# Substitutions in a helical minibinder against a DUF1653 protein

A serine on a β-strand, flanked by alanine and phenylalanine, lies amid the site addressed here on a DUF1653 domain-containing protein from Schitoviridae. The binder is an 86-residue minibinder with two helices joined by a loop. All structures are computed, and every statement about binding rests on prediction rather than measurement.

Target sequence: MTPDEIRAVLAPMYKGQIASFKTPDNLIDINFDGVNFNISIKDLIGRASGIDGTKSLKEAVRKVAQYYYPKHGQLYQHINGNIYTIMAIANEHSTRPEYPPTVVYRGENDLVWCKPLENFLRKMKRIK

Starting binder: SKEKEKKRLQELYYELEKFIEAMKIHMRLMREWMEELAERIKSGEHAPEYRKLLSQEQSLYRSYEKMLREAEREREEVKRKLEALS

Here is the predicted structure of the unmutated complex.
Amino acid sequence: MTPDEIRAVLAPMYKGQIASFKTPDNLIDINFDGVNFNISIKDLIGRASGIDGTKSLKEAVRKVAQYYYPKHGQLYQHINGNIYTIMAIANEHSTRPEYPPTVVYRGENDLVWCKPLENFLRKMKRIK
Amino acid sequence: SKEKEKKRLQELYYELEKFIEAMKIHMRLMREWMEELAERIKSGEHAPEYRKLLSQEQSLYRSYEKMLREAEREREEVKRKLEALS
Repeated sequence: MTPDEIRAVLAPMYKGQIASFKTPDNLIDINFDGVNFNISIKDLIGRASGIDGTKSLKEAVRKVAQYYYPKHGQLYQHINGNIYTIMAIANEHSTRPEYPPTVVYRGENDLVWCKPLENFLRKMKRIK
Repeated sequence: SKEKEKKRLQELYYELEKFIEAMKIHMRLMREWMEELAERIKSGEHAPEYRKLLSQEQSLYRSYEKMLREAEREREEVKRKLEALS
């Protein structure tokens, strides 16, 4: 899910409402208590792995969105069948248009590539 | 004014369209996860944990269905009001 899609789910939450997000490695539960977005992070079998919280809708969206980002060592498959290993995300926290978040990844023959995050995600699917 | 009300309703219609689209995407992903949970339950490993997750996801999905229907009703009402102002 994109940050704008996550915002659309979180923005209308009322006191006591729950939202849940399935991300590649984690289940993220949000409980809005009328003041705070209370964040519970779990593994995919539902075991607790962390907690967080914020009063800010913008910060809550950002905290959830990060669980959708490619991470070092993850495997992604291009729609053409080729498999790539994630090395890093350059400019991960950049808000500057000239420095967009950019995925750095390794393909076959140890060739290294980079692509803006949004362009990478259009044609790449996370594999285990 | 009529023009100001028309602009307000157009903005509301646009925001409702964005919300409806995002909620449909989210609900589709919830269905995909529920299908995957059902498969994981059949494999047997961690089946009690996956059944609990599936039950929670189904309950939450039903609440989103209500929210989506309400938003779609509101969108149609806004559309009707816009047509009456044209």

Initially, binder helix 1 runs from the target's P12 and N-terminal helix to the strand carrying S20, while helix 2 reaches the target loop around I45. Substitutions are always in the binder, and each trial is compared with the parent sequence, the best design so far.

## E49K/L53F/E57D

E49K/L53F/E57D is predicted to bind far more weakly, with no reliable placement on the target. In the parent sequence, helix 2 residue L53 nestles against target L27, I45 and G46, whereas E49 and E57 only graze the target. Phenylalanine may be too bulky for that spot.

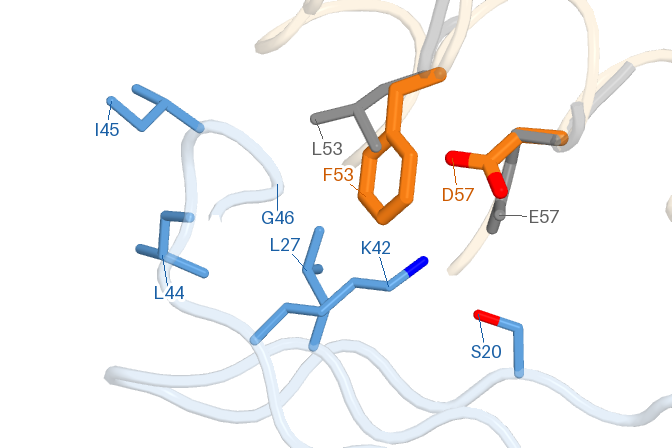
L53F and E57D overlaid on the parent pose near target S20, L27 and I45, with old side chains gray, new ones orange and target residues blue. Dashes in these pictures mark polar contacts in a single prediction; the text follows the consensus of the predictions, so the two can differ.

## A22H/I25E/L29Y

A22H/I25E/L29Y is expected to reduce affinity sharply, and its pose is uncertain. On helix 1, A22 and I25 originally rest against target E5, and L29 against target M1. Glutamate at 25 could repel E5, and the two new rings may crowd the target.

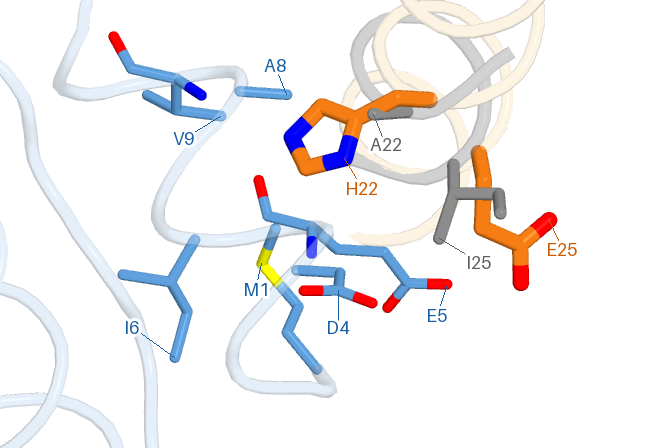
A22H and I25E overlaid on the parent pose near target M1, E5 and V9.

## F19V/A22I/L60M

F19V/A22I/L60M ranks much lower. Valine loses the hold of F19 on target P12, I22 reaches target A8 as well as E5, and M60 on helix 2 trades target S20 for I18. Binder I25 also leaves E5, suggesting that the larger residue at 22 displaces its helix.

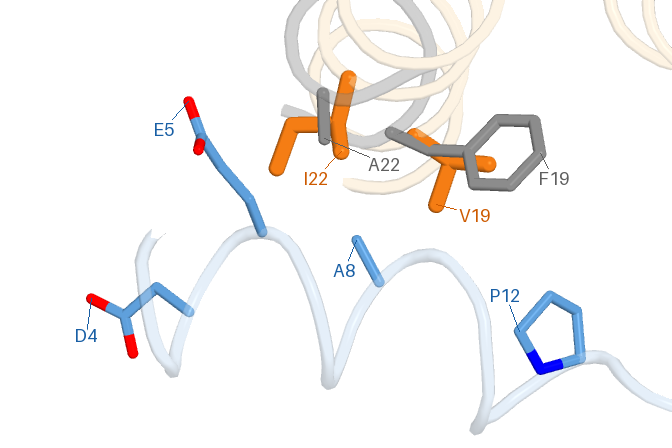
A22I and F19V beside target E5, A8 and P12.

## K7E/F19E/H26A

K7E/F19E/H26A is predicted to destabilize the complex greatly. H26 contacts target M1, V9 and F21 and hydrogen-bonds to the S20 backbone; alanine keeps only a faint touch on V9, probably leaving a gap. E19 scarcely reaches target P12, and position 7 has no lasting contact in either form.

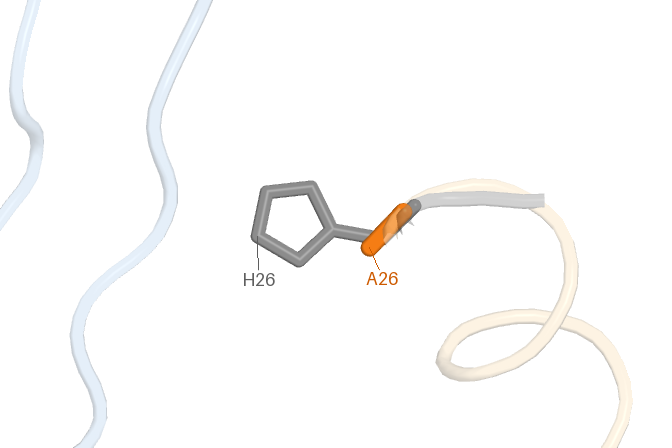
H26A with the old binder overlaid on the new pose, and no target residue near enough to draw.

## L29K/L53F

L29K/L53F is predicted to bind much worse, and no dependable complex emerges. Lysine puts a charge where leucine met the nonpolar side chain of target M1, and phenylalanine again enlarges the residue facing target L27 and I45. Either could be responsible.

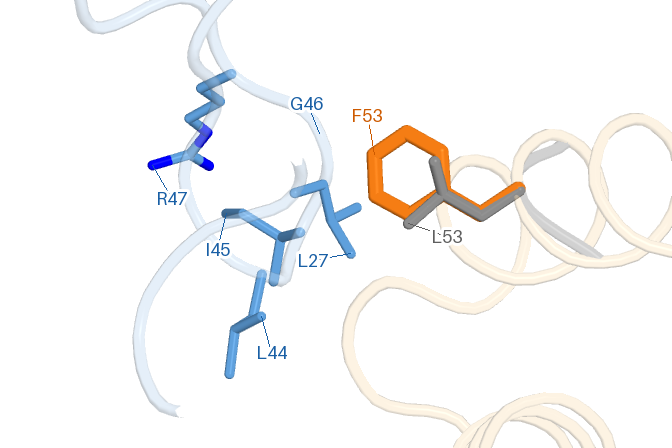
L53F overlaid on the parent pose near target L27, I45 and G46.

## H26Q/L29H

H26Q/L29H is predicted to bind more tightly and becomes the parent sequence. Q26 lies against target V9 and A19, without the earlier hydrogen bond, while H29 keeps the contact with target M1. Helix 1 shifts its contacts: F19 moves from target P12 to Y14, A22 gains P12 and I25 gains V9. This more hydrophobic seating may outweigh the lost bond.

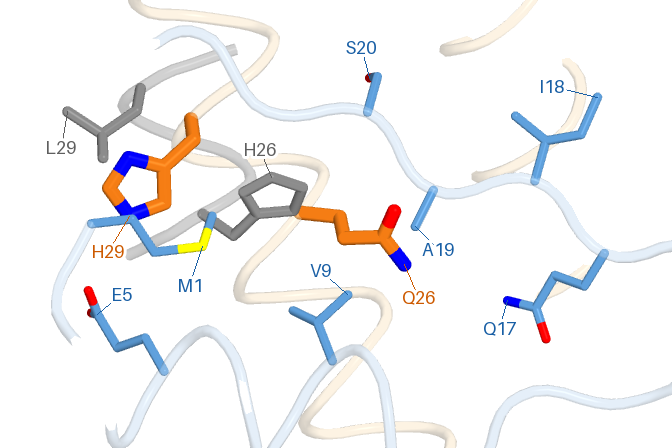
H26Q and L29H beside target M1, V9, A19 and S20.

## I25K/H29F/R40V

I25K/H29F/R40V ranks far lower and cannot be placed with confidence. Valine removes the like-charge pairing of R40 with target K22. However, lysine is a poor match for target V9, which I25 covered, and phenylalanine removes the polar ring atoms beside target M1.

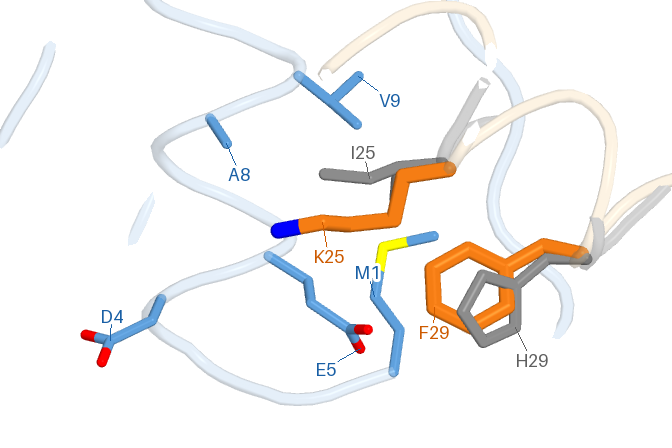
I25K and H29F overlaid on the parent pose near target M1, E5 and V9.

## A22I/W33D/E57T

A22I/W33D/E57T is expected to reduce affinity severely, leaving the pose unresolved. Aspartate cannot replace the broad surface that W33, on helix 1, lays over target K22 and L27. Isoleucine may also crowd target V9 and P12, while E57 has little contact to lose.

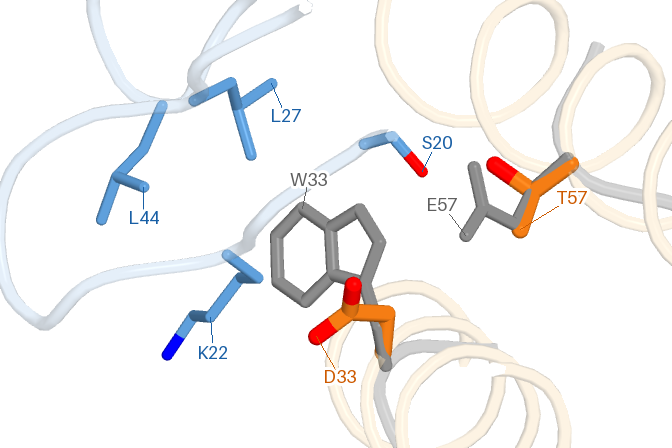
W33D and E57T overlaid on the parent pose near target S20, K22 and L27.

## Q26H/E36K/L60P

Q26H/E36K/L60P is predicted to bind far worse, with no trustworthy pose. Histidine at 26 was accommodated in the starting design, so the other changes are likelier causes. E36K turns a salt bridge with target K22 into potential repulsion, and proline at 60 probably distorts helix 2.

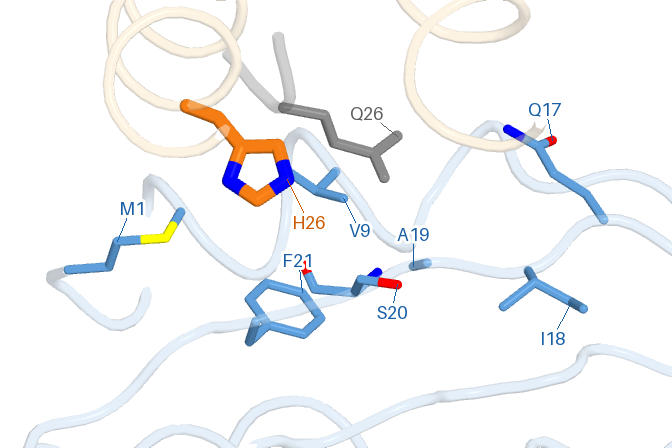
Q26H beside target V9, A19 and S20.

## Q26R/R28E/Y50M

Q26R/R28E/Y50M is predicted to destabilize the complex markedly, and its placement is doubtful. R28E replaces the salt-bridge partner of target E5 with another acid. Arginine may not fit where Q26 meets target V9 and A19, and methionine removes the ring lying against target I45.

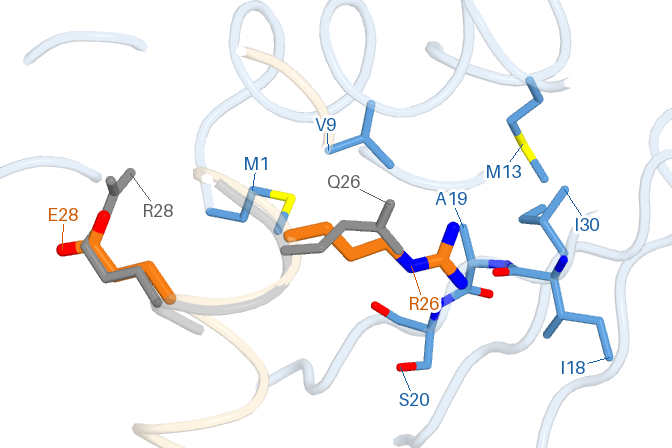
Q26R and R28E overlaid on the parent pose near target V9, A19 and S20.

## E36D/R40Q/L60Q

E36D/R40Q/L60Q ranks much lower. D36 keeps the salt bridge to target K22 and adds one to K125, and Q40 removes a nearby positive charge. Q60 loses a marginal contact with target S20, and binder L53 leaves target G46. These modest changes do not explain so large a drop.

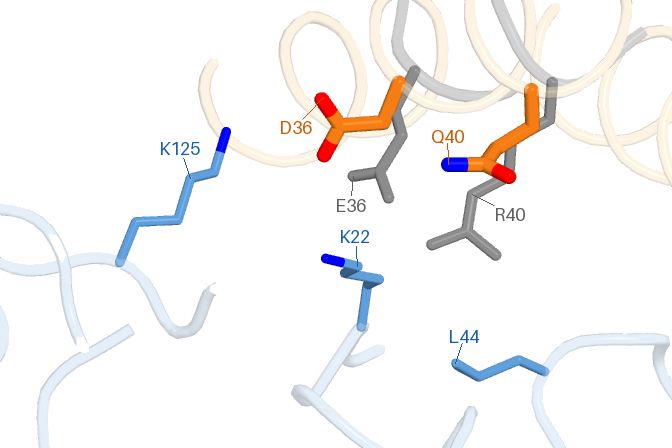
E36D and R40Q beside target K22 and K125.

## K18A/F19Q

K18A/F19Q is predicted to bind about as well as the parent sequence, which is retained. A18 settles against target P12, while Q19 gives up target Y14. Binder Q26 and H29 gain hydrogen bonds to the target backbone at S20 and K22, respectively, which may offset the missing ring.

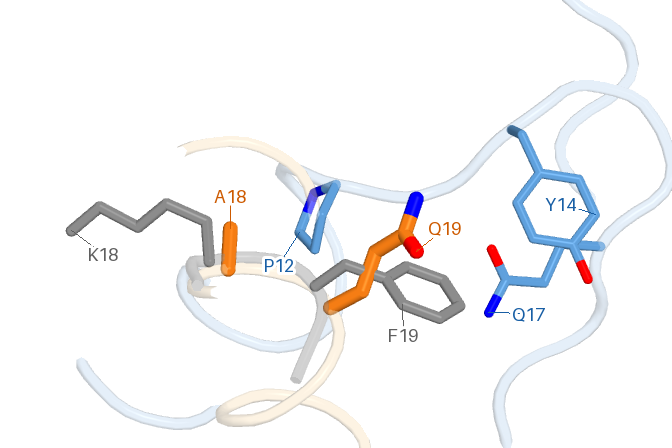
F19Q and K18A beside target P12 and Y14.

## E21L/M30Y/Y50H

E21L/M30Y/Y50H is expected to enhance affinity and is carried forward. Where M30 only brushes target S20, tyrosine lies against it and hydrogen-bonds to its backbone, as Q26 now does too. H50 preserves the contact with target I45, and position 21 stays off the interface. The added bonds to the strand plausibly explain the gain, although no substitution is tested alone.

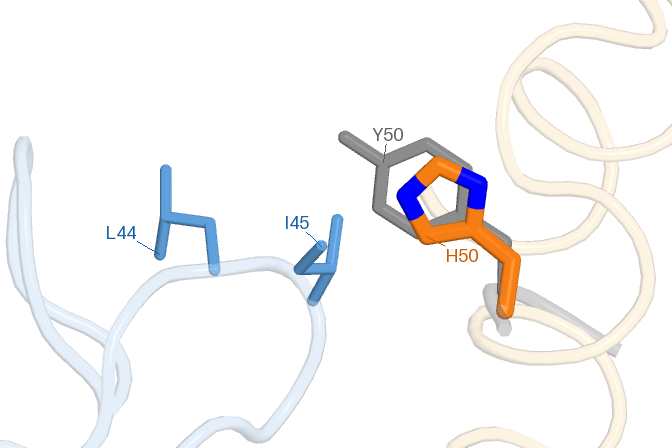
Y50H beside target L44 and I45.

## K4S/K18A/E57V

K4S/K18A/E57V ranks higher and becomes the parent sequence. The new side chains hardly engage the target: A18 skims target A8 and P12, and S4 and V57 make no persistent contact. The benefit may be indirect, since binder I25 gains target M1 and E5, W33 gains S20, and R40 no longer sits close to K22.

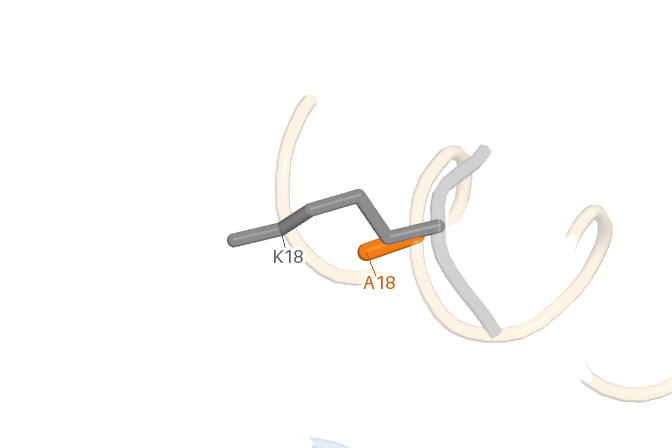
K18A, with no target residue near enough to draw.

## I25V/Y30H/W33E

I25V/Y30H/W33E is predicted to bind much more weakly, without a credible pose. All three side chains shrink. I25 spans target M1, E5 and V9, Y30 bonds to the S20 backbone, and W33 covers S20, F21, K22 and L27, so much of the central packing is probably lost.

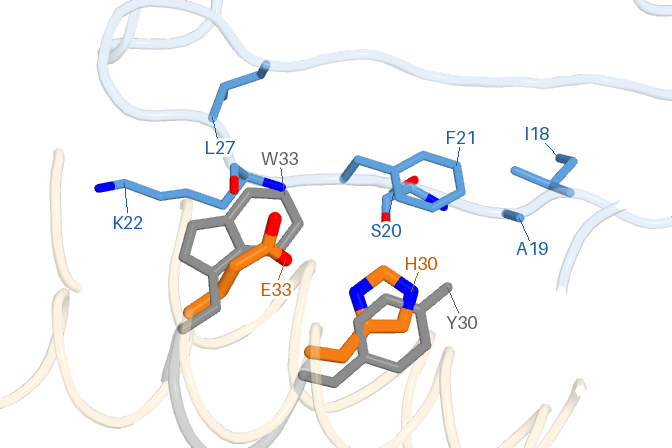
W33E and Y30H overlaid on the parent pose near target S20, F21, K22 and L27.

## A22L/Y30W/Y64F

A22L/Y30W/Y64F is expected to reduce affinity greatly. W30 retains the bond to the target S20 backbone. F64 on helix 2 finds new packing but lacks the hydroxyl with which Y64 bonds to target Q17 and the I18 backbone. L22 shifts from target V9 and P12 to D4, E5 and A8, and binder I25 loses target M1 and V9, again suggesting a displaced helix.

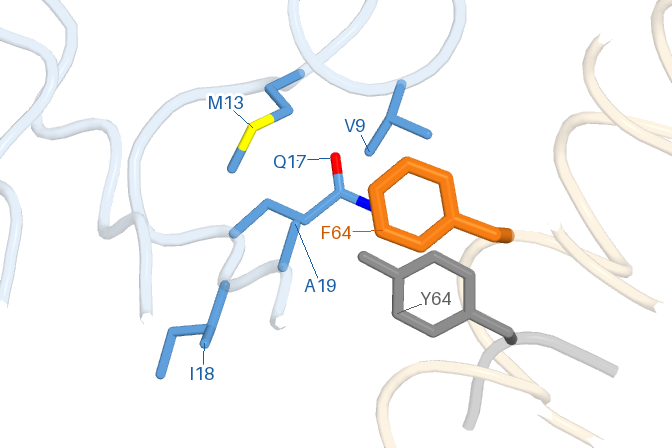
Y64F beside target M13, Q17, I18 and A19.

## A22M/W33L/L53A

A22M/W33L/L53A is predicted to bind far worse, and its pose is unreliable. Methionine adds bulk against target V9 and P12, while the smaller residues at 33 and 53 likely uncover target L27 from both sides. Hydrophobic character alone appears insufficient.

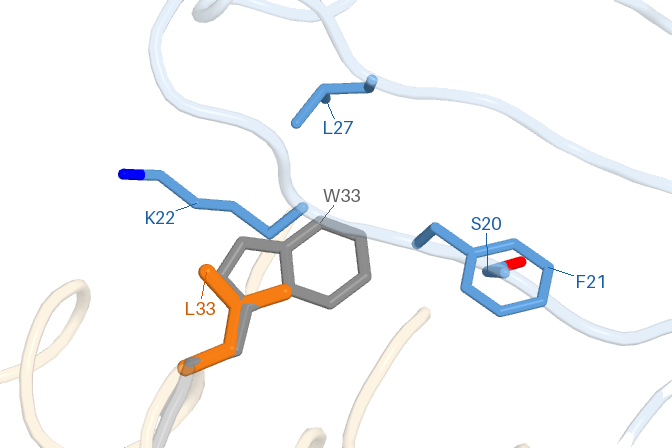
W33L overlaid on the parent pose near target F21, K22 and L27.

## The resulting design

The best design carries K4S/K18A/E21L/H26Q/L29H/M30Y/Y50H/E57V. It ranks far higher than the start, and its interface is predicted with confidence.

Final binder: SKESEKKRLQELYYELEAFILAMKIQMRHYREWMEELAERIKSGEHAPEHRKLLSQVQSLYRSYEKMLREAEREREEVKRKLEALS

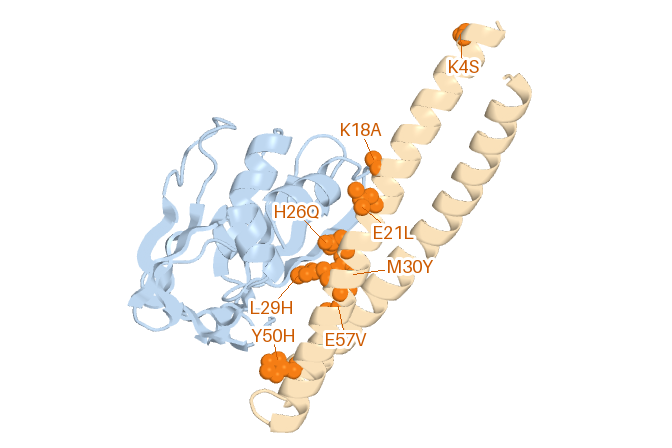
The final complex, with the target pale blue, the binder pale orange and substituted side chains as orange spheres.

## What the predictions favor

Because substitutions come in groups, preferences at single positions are inferences. Along the target strands, the predictions favor side chains that hydrogen-bond to the backbone: binder Q26 and Y30 to S20, H29 to K22, and Y64 to I18. The broad ring of binder W33 covers the same stretch.

Against the target's N-terminal helix and P12, they favor a small residue at binder position 22 and isoleucine at 25. Binder F19 meets target P12 and Y14, but appears replaceable by glutamine alongside K18A. Around target L27 and I45, leucine at 53 is preferred, with histidine suitable at 50. Complementary charges border the site, with binder R28 facing target E5, and binder E36 facing target K22 and K125.

The changes to avoid are those found only in much lower-ranked variants: enlarging binder A22, shrinking W33, resizing L53, charging positions 25 or 29, reversing the charge at 28 or 36, and replacing L60 or Y64.